User: The target is a cytochrome c domain-containing protein from Devosia epidermidihirudinis: MPSFVIASTTAYAEDNLPSASFTAAQAQRGHDQYRRNCLDCHGENLDDGEFGGAPLRGNSFRSKWFDSNADFLFDYMQAAMPPDRPGTLSDATYADILAYVLSRNNVAAGSAELPSNFDALAELMIRQ

The starting nanobody is: QVQLQESGGGLVQPGGSLRLSCAASGSISGIRVTGWYRQDPGKGRELVALIFRNGQLFYAGSVKGRFTISRDNAKNTVYLEMSSLKPEDTAVYYCNANSHEEGRPLQVFWGQGTQVTVSS

Modelled complex:
Amino acid sequence: MPSFVIASTTAYAEDNLPSASFTAAQAQRGHDQYRRNCLDCHGENLDDGEFGGAPLRGNSFRSKWFDSNADFLFDYMQAAMPPDRPGTLSDATYADILAYVLSRNNVAAGSAELPSNFDALAELMIRQ
Amino acid sequence: QVQLQESGGGLVQPGGSLRLSCAASGSISGIRVTGWYRQDPGKGRELVALIFRNGQLFYAGSVKGRFTISRDNAKNTVYLEMSSLKPEDTAVYYCNANSHEEGRPLQVFWGQGTQVTVSS
């Protein structure tokens, strides 16, 4: 049957992918890194900081990033954040920060860490 | 191993339009995100717009509705169409690309920049 589906439409099969999860320890590392790299722009409550960063929690954040593959938000973070030096943190640091942000958006911690590589993240969906 | 070449900058009056181009060459198969940043002298670079491999777009609030990012995959070129230009859009505009090859960490590439000047 249609082998061409693999070129462009795996997005439809993505509704069956496992949900992204992280460990409590990873979220704690992510919190520490968030305070070092993100706090001034996004604030302690992930909604707005001193320099007016976009909300990282709440309905507007979830409508943009939830129910989609985890690699999309990861790619955005690496491309855009921190705004003065984008893409300069390690892949692991970005994954830890992502885990913290998810923990603040009602995603429960589990037993497996959120991976820090694109291929693994593409196989996970961000869900509450 | 990715080269990014910007073009299309110049001097334009307020309200005018310009189109910037960013041609990518080299090991481009791993590029996941391409975009535009701009920088005033003495300040950090500011994100302007992104286009993702899956076609999704992002715009900074200051340019939304005035700028359009697009991609021509046949030419490996990303465009920034700028309209309704204001003096505050004056900056050096840099093309940027993030690349992930399987099993490798993020690689970030920058172009050399192209000057956009908006003045009466």

How does it sit on the target?

Model: It covers a helical patch and a neighbouring loop. Numbered sequentially along each chain, binder R32 in CDR1 pairs with target D71 and D75, while CDR2 lies over target F72 and Y76. CDR3 holds target Q78 and G87, and framework residues meet target A79, A80 and P86. Every structure and outcome here is computed, and none is measured. Each variant is made from, and compared with, the best design so far, called the template.

User: What do R32→L and N98→L do?

Model: Binder R32 forms those salt bridges, and N98 hydrogen-bonds to the backbone of target Q78. The variant scores far below the template and has no reliable pose. Leucine can supply neither polar interaction, which probably explains the loss.

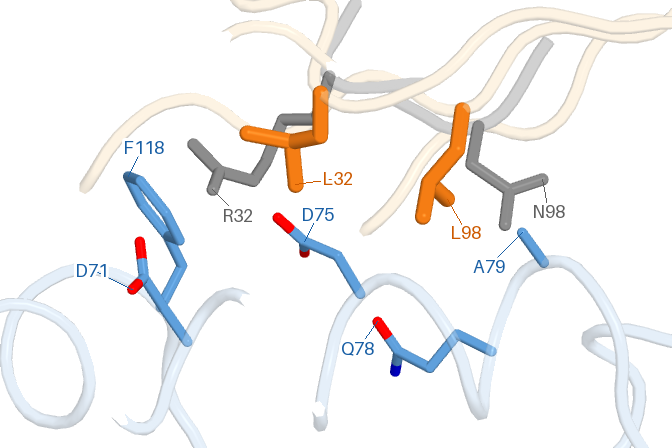
R32→L and N98→L are overlaid on the template's pose near target D71, D75 and Q78, with old side chains gray, new ones orange and target residues blue. These views use one predicted model apiece and draw its polar contacts as dashes; some don't hold up in repeat predictions, and the text doesn't count them.

User: And R32→S with L106→E?

Model: Besides its salt bridges, binder R32 touches target F118, while L106 in CDR3 rests against target Q78 and G87. The pair is predicted to impair binding severely, leaving the placement uncertain. Removing a positive charge and adding a negative one plausibly suits this acidic surface poorly.

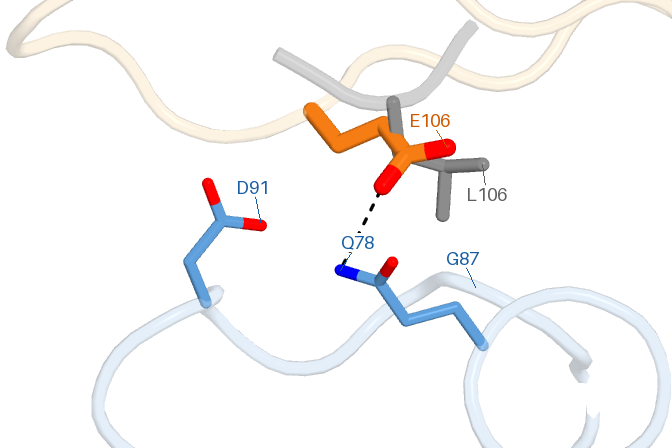
L106→E is shown with target Q78, G87 and D91.

User: What about L50→V and F58→M?

Model: Both CDR2 residues lean on target Y76, and L50 also reaches target A79. These replacements are expected to hurt. No dependable pose emerges, but a shorter branch and a lost ring may cover the tyrosine less well.

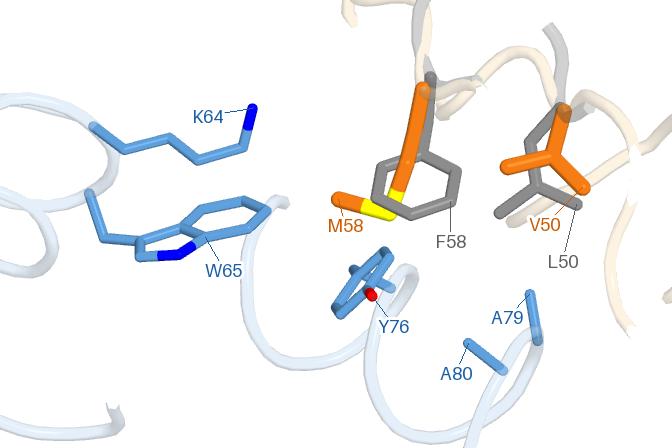
L50→V and F58→M are overlaid on the template's pose beside target Y76 and A79.

User: How do F58→P and P105→I fare?

Model: Binder F58 contacts target Y76, and P105 in CDR3 only grazes target D91. The variant scores far below the template and cannot be placed with confidence. Proline may distort the strand carrying position 58, though its effect is not isolated.

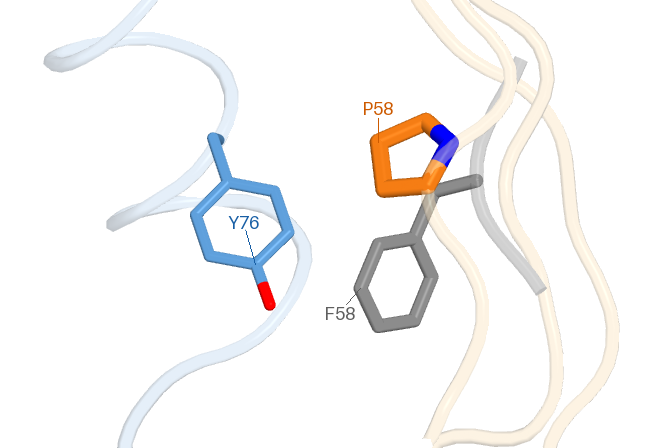
F58→P is shown beside target Y76.

User: What happens with R53→Y, F58→E and P105→E?

Model: Binder R53 in CDR2 has no steady partner, F58 lies against target Y76, and P105 skims target D91. The modelled interface improves, and this becomes the template.

Y53 hydrogen-bonds to target D71 and touches target F72. E58 still meets target Y76 and adds a salt bridge to target K64. E105 bonds to the backbone of target D91, despite their like charges. The new polar links probably outweigh that repulsion and a lost contact between binder L47 and target A80, but no single replacement can take the credit.

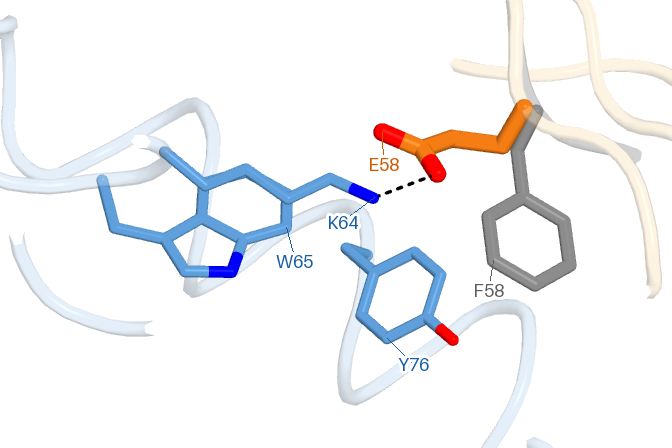
F58→E is shown with target K64, W65 and Y76.

User: What about V33→M with L50→V?

Model: Binder V33 in CDR1 sits against target D75 and A79, and L50 against target Y76 and A79. The combination is expected to hurt badly, and it yields no trustworthy pose. The fit around the small alanine may depend on closely matched side-chain sizes.

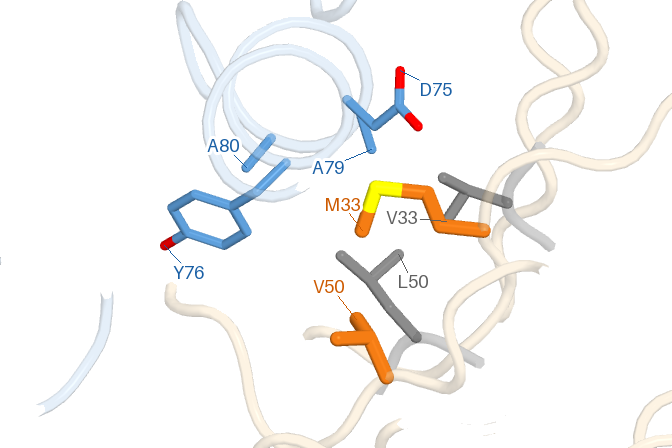
V33→M and L50→V are shown around target D75, Y76 and A79.

User: And N54→H with L57→T?

Model: In CDR2, N54 touches target F72, while L57 has no lasting contact. This variant scores above the template and takes its place. H54 still meets target F72, T57 remains free of the target, and binder E102 no longer sits near the like-charged target D119. A histidine ring may suit the phenylalanine better, but the contacts do not settle the cause.

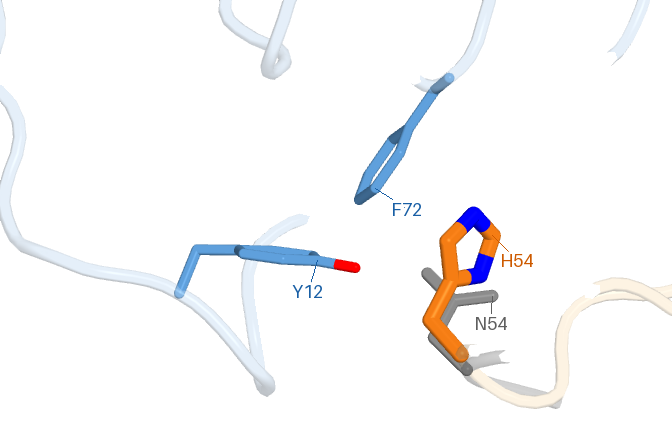
N54→H is shown with target Y12 and F72.

User: What do N98→H and L106→R do?

Model: Binder N98 bonds to the backbone of target Q78 and touches A79, while binder L106 covers target Q78 and G87. The modelled interface deteriorates.

R106 gains a salt bridge to target D91 and bonds to the backbone of target G87 and L89. However, H98 lacks the old hydrogen bond, binder E105 loses hold of target D91, and binder E102 again nears target D119. The new links apparently do not repay these costs.

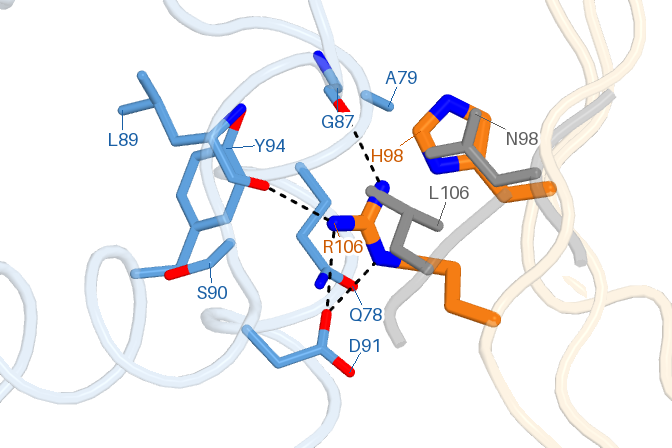
N98→H and L106→R are shown with target Q78, G87, L89 and D91.

User: How about V33→I and N98→G?

Model: Both binder residues touch target A79, with V33 also meeting target D75 and N98 bonding to target Q78. The replacements are predicted to impair binding greatly. I33 keeps only the alanine contact, G98 has no steady partner, and binder R32 stops nestling against target D75. Losing the hydrogen bond and loosening the nearby packing may both matter.

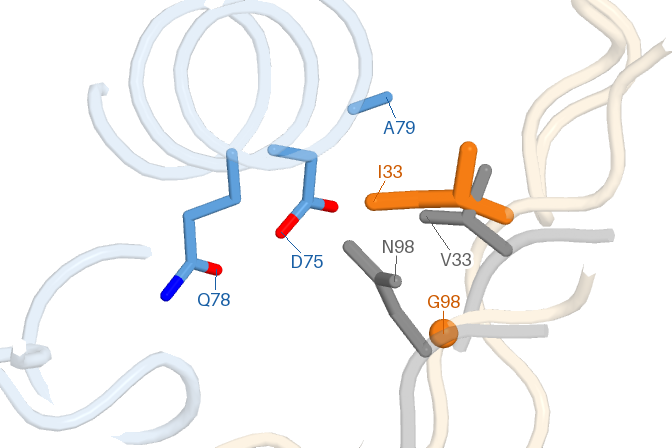
V33→I and N98→G are shown with target D75, Q78 and A79.

User: And E102→S with E105→G?

Model: In CDR3, E102 has no stable contact, whereas E105 touches target D91 and bonds to its backbone. The variant scores below the template. S102 finds no partner and G105 merely brushes target D91, so the lost grip there is the likelier cause.

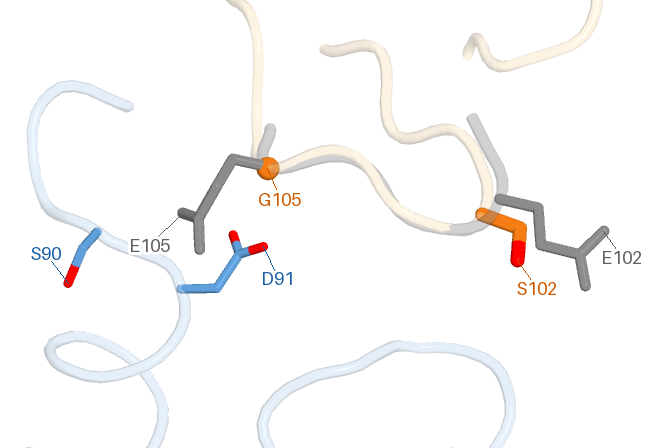
E102→S and E105→G are shown with target S90 and D91.

User: What comes of N98→D, H100→Y and E105→M?

Model: Binder N98 and H100 hydrogen-bond to target Q78, H100 also touches target F118, and E105 bonds to target D91. Together the replacements are expected to hurt greatly. The pose is unresolved, but they could disrupt much of CDR3's hydrogen bonding at once.

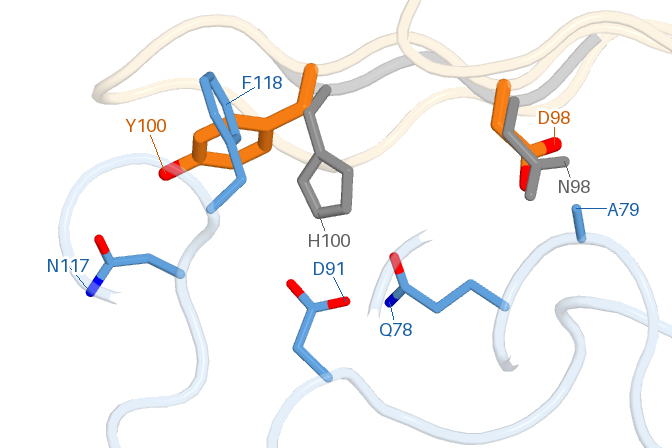
N98→D and H100→Y are overlaid on the template's pose near target Q78, A79 and F118.

User: What about R32→P and L50→F?

Model: Binder R32 pairs with target D71 and D75, and L50 fits against target Y76 and A79. This variant scores far below the template, without a credible pose. Proline cannot form the salt bridges, and phenylalanine may crowd the leucine's space.

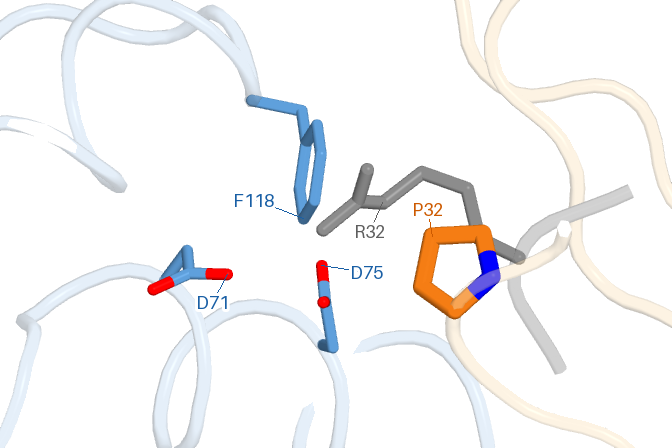
R32→P is shown with target D71, D75 and F118.

User: How do F52→L and E102→S fare?

Model: Binder F52 in CDR2 lies on target D75 and Y76, while E102 has no steady partner. The pair is predicted to improve binding and is carried forward.

L52 meets target W65 and F72 instead. Binder Q56 and E58 also gain contact with target W65, and E58 settles against target K64. S102 makes no lasting contact, so the smaller leucine plausibly lets CDR2 seat better, although removing a negative charge may contribute.

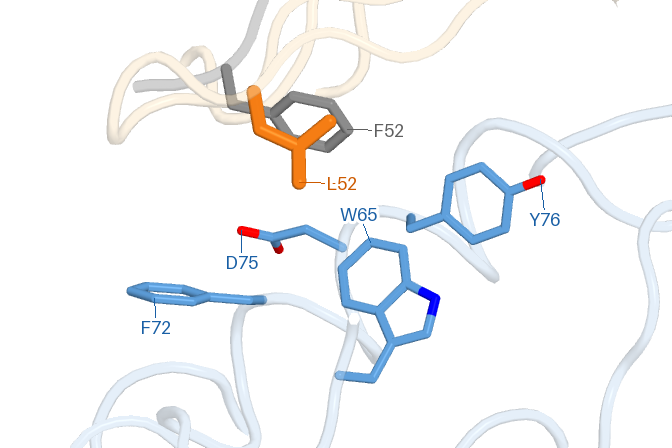
F52→L is shown among target W65, F72, D75 and Y76.

User: And L50→K, L52→P and L106→R?

Model: These binder leucines cover target Y76 and A79, W65 and F72, and Q78 and G87, respectively. The modelled interface deteriorates sharply, and no firm pose remains. Charge in a hydrophobic contact and proline in CDR2 are both plausible causes.

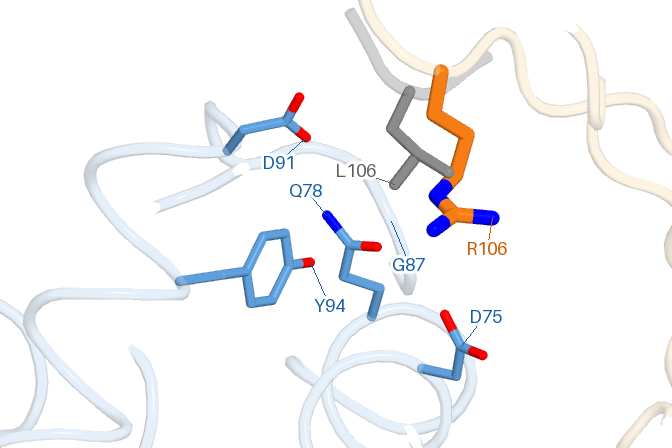
L106→R is overlaid on the template's pose near target Q78, G87 and D91.

User: What do H100→N and V108→I do?

Model: In CDR3, H100 bonds to target Q78 and touches target F118, while V108 rests on target G87. The replacements are expected to hurt. N100 keeps the phenylalanine contact but loses the hydrogen bond, and I108 still meets the glycine. The missing bond may be responsible, even though binder Y53 regains contacts with target D71 and F72 that have lapsed in the template.

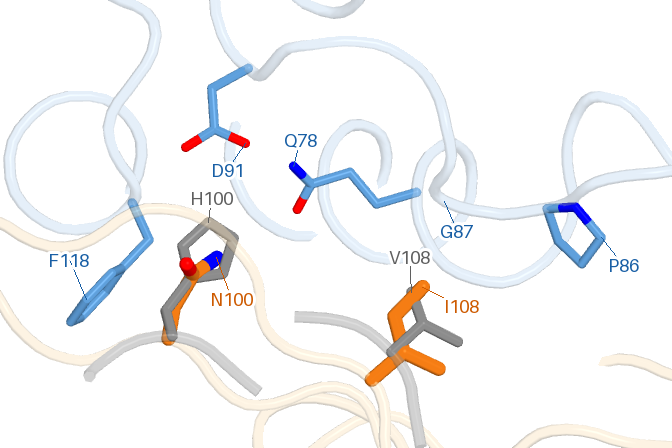
H100→N and V108→I are shown with target Q78, G87 and F118.

User: Which design is best overall, and what does this target want?

Model: The best carries F52→L, R53→Y, N54→H, L57→T, F58→E, E102→S and P105→E. It scores far above the start, with a confidently predicted interface.

Its sequence is: QVQLQESGGGLVQPGGSLRLSCAASGSISGIRVTGWYRQDPGKGRELVALILYHGQTEYAGSVKGRFTISRDNAKNTVYLEMSSLKPEDTAVYYCNANSHESGRELQVFWGQGTQVTVSS

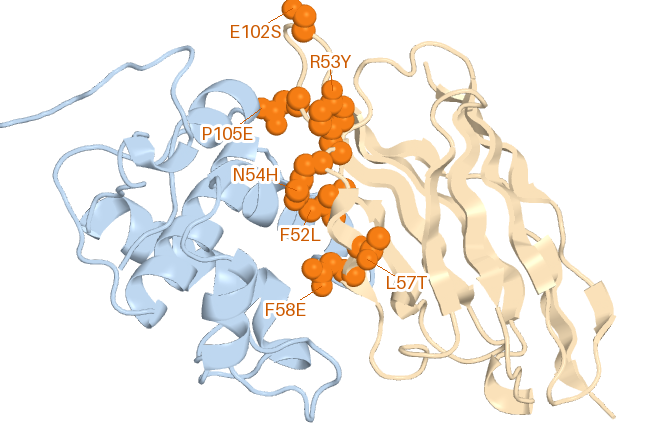
The whole complex shows the target in pale blue and the binder in pale orange, with side chains that differ from the start as orange spheres.

The predictions favor arginine at binder position 32, facing target D71 and D75, and the aliphatic V33 and L50 around target A79. They favor hydrogen bonds from binder N98 and H100 to target Q78, and from E105 to the backbone of target D91. Binder L106 and V108 cover target G87. Framework Y37 and W110 meet target P86, though neither is varied.

CDR2 offers room for gains, with leucine at 52 against target W65 and F72, histidine at 54 beside target F72, and glutamate at 58 opposite target K64.

The predictions argue against removing binder R32, resizing V33 or L50, putting charge at 50 or 106, giving up CDR3's hydrogen bonds, or placing proline at 32, 52 or 58. Because every variant combines replacements, these preferences at single positions remain inferences.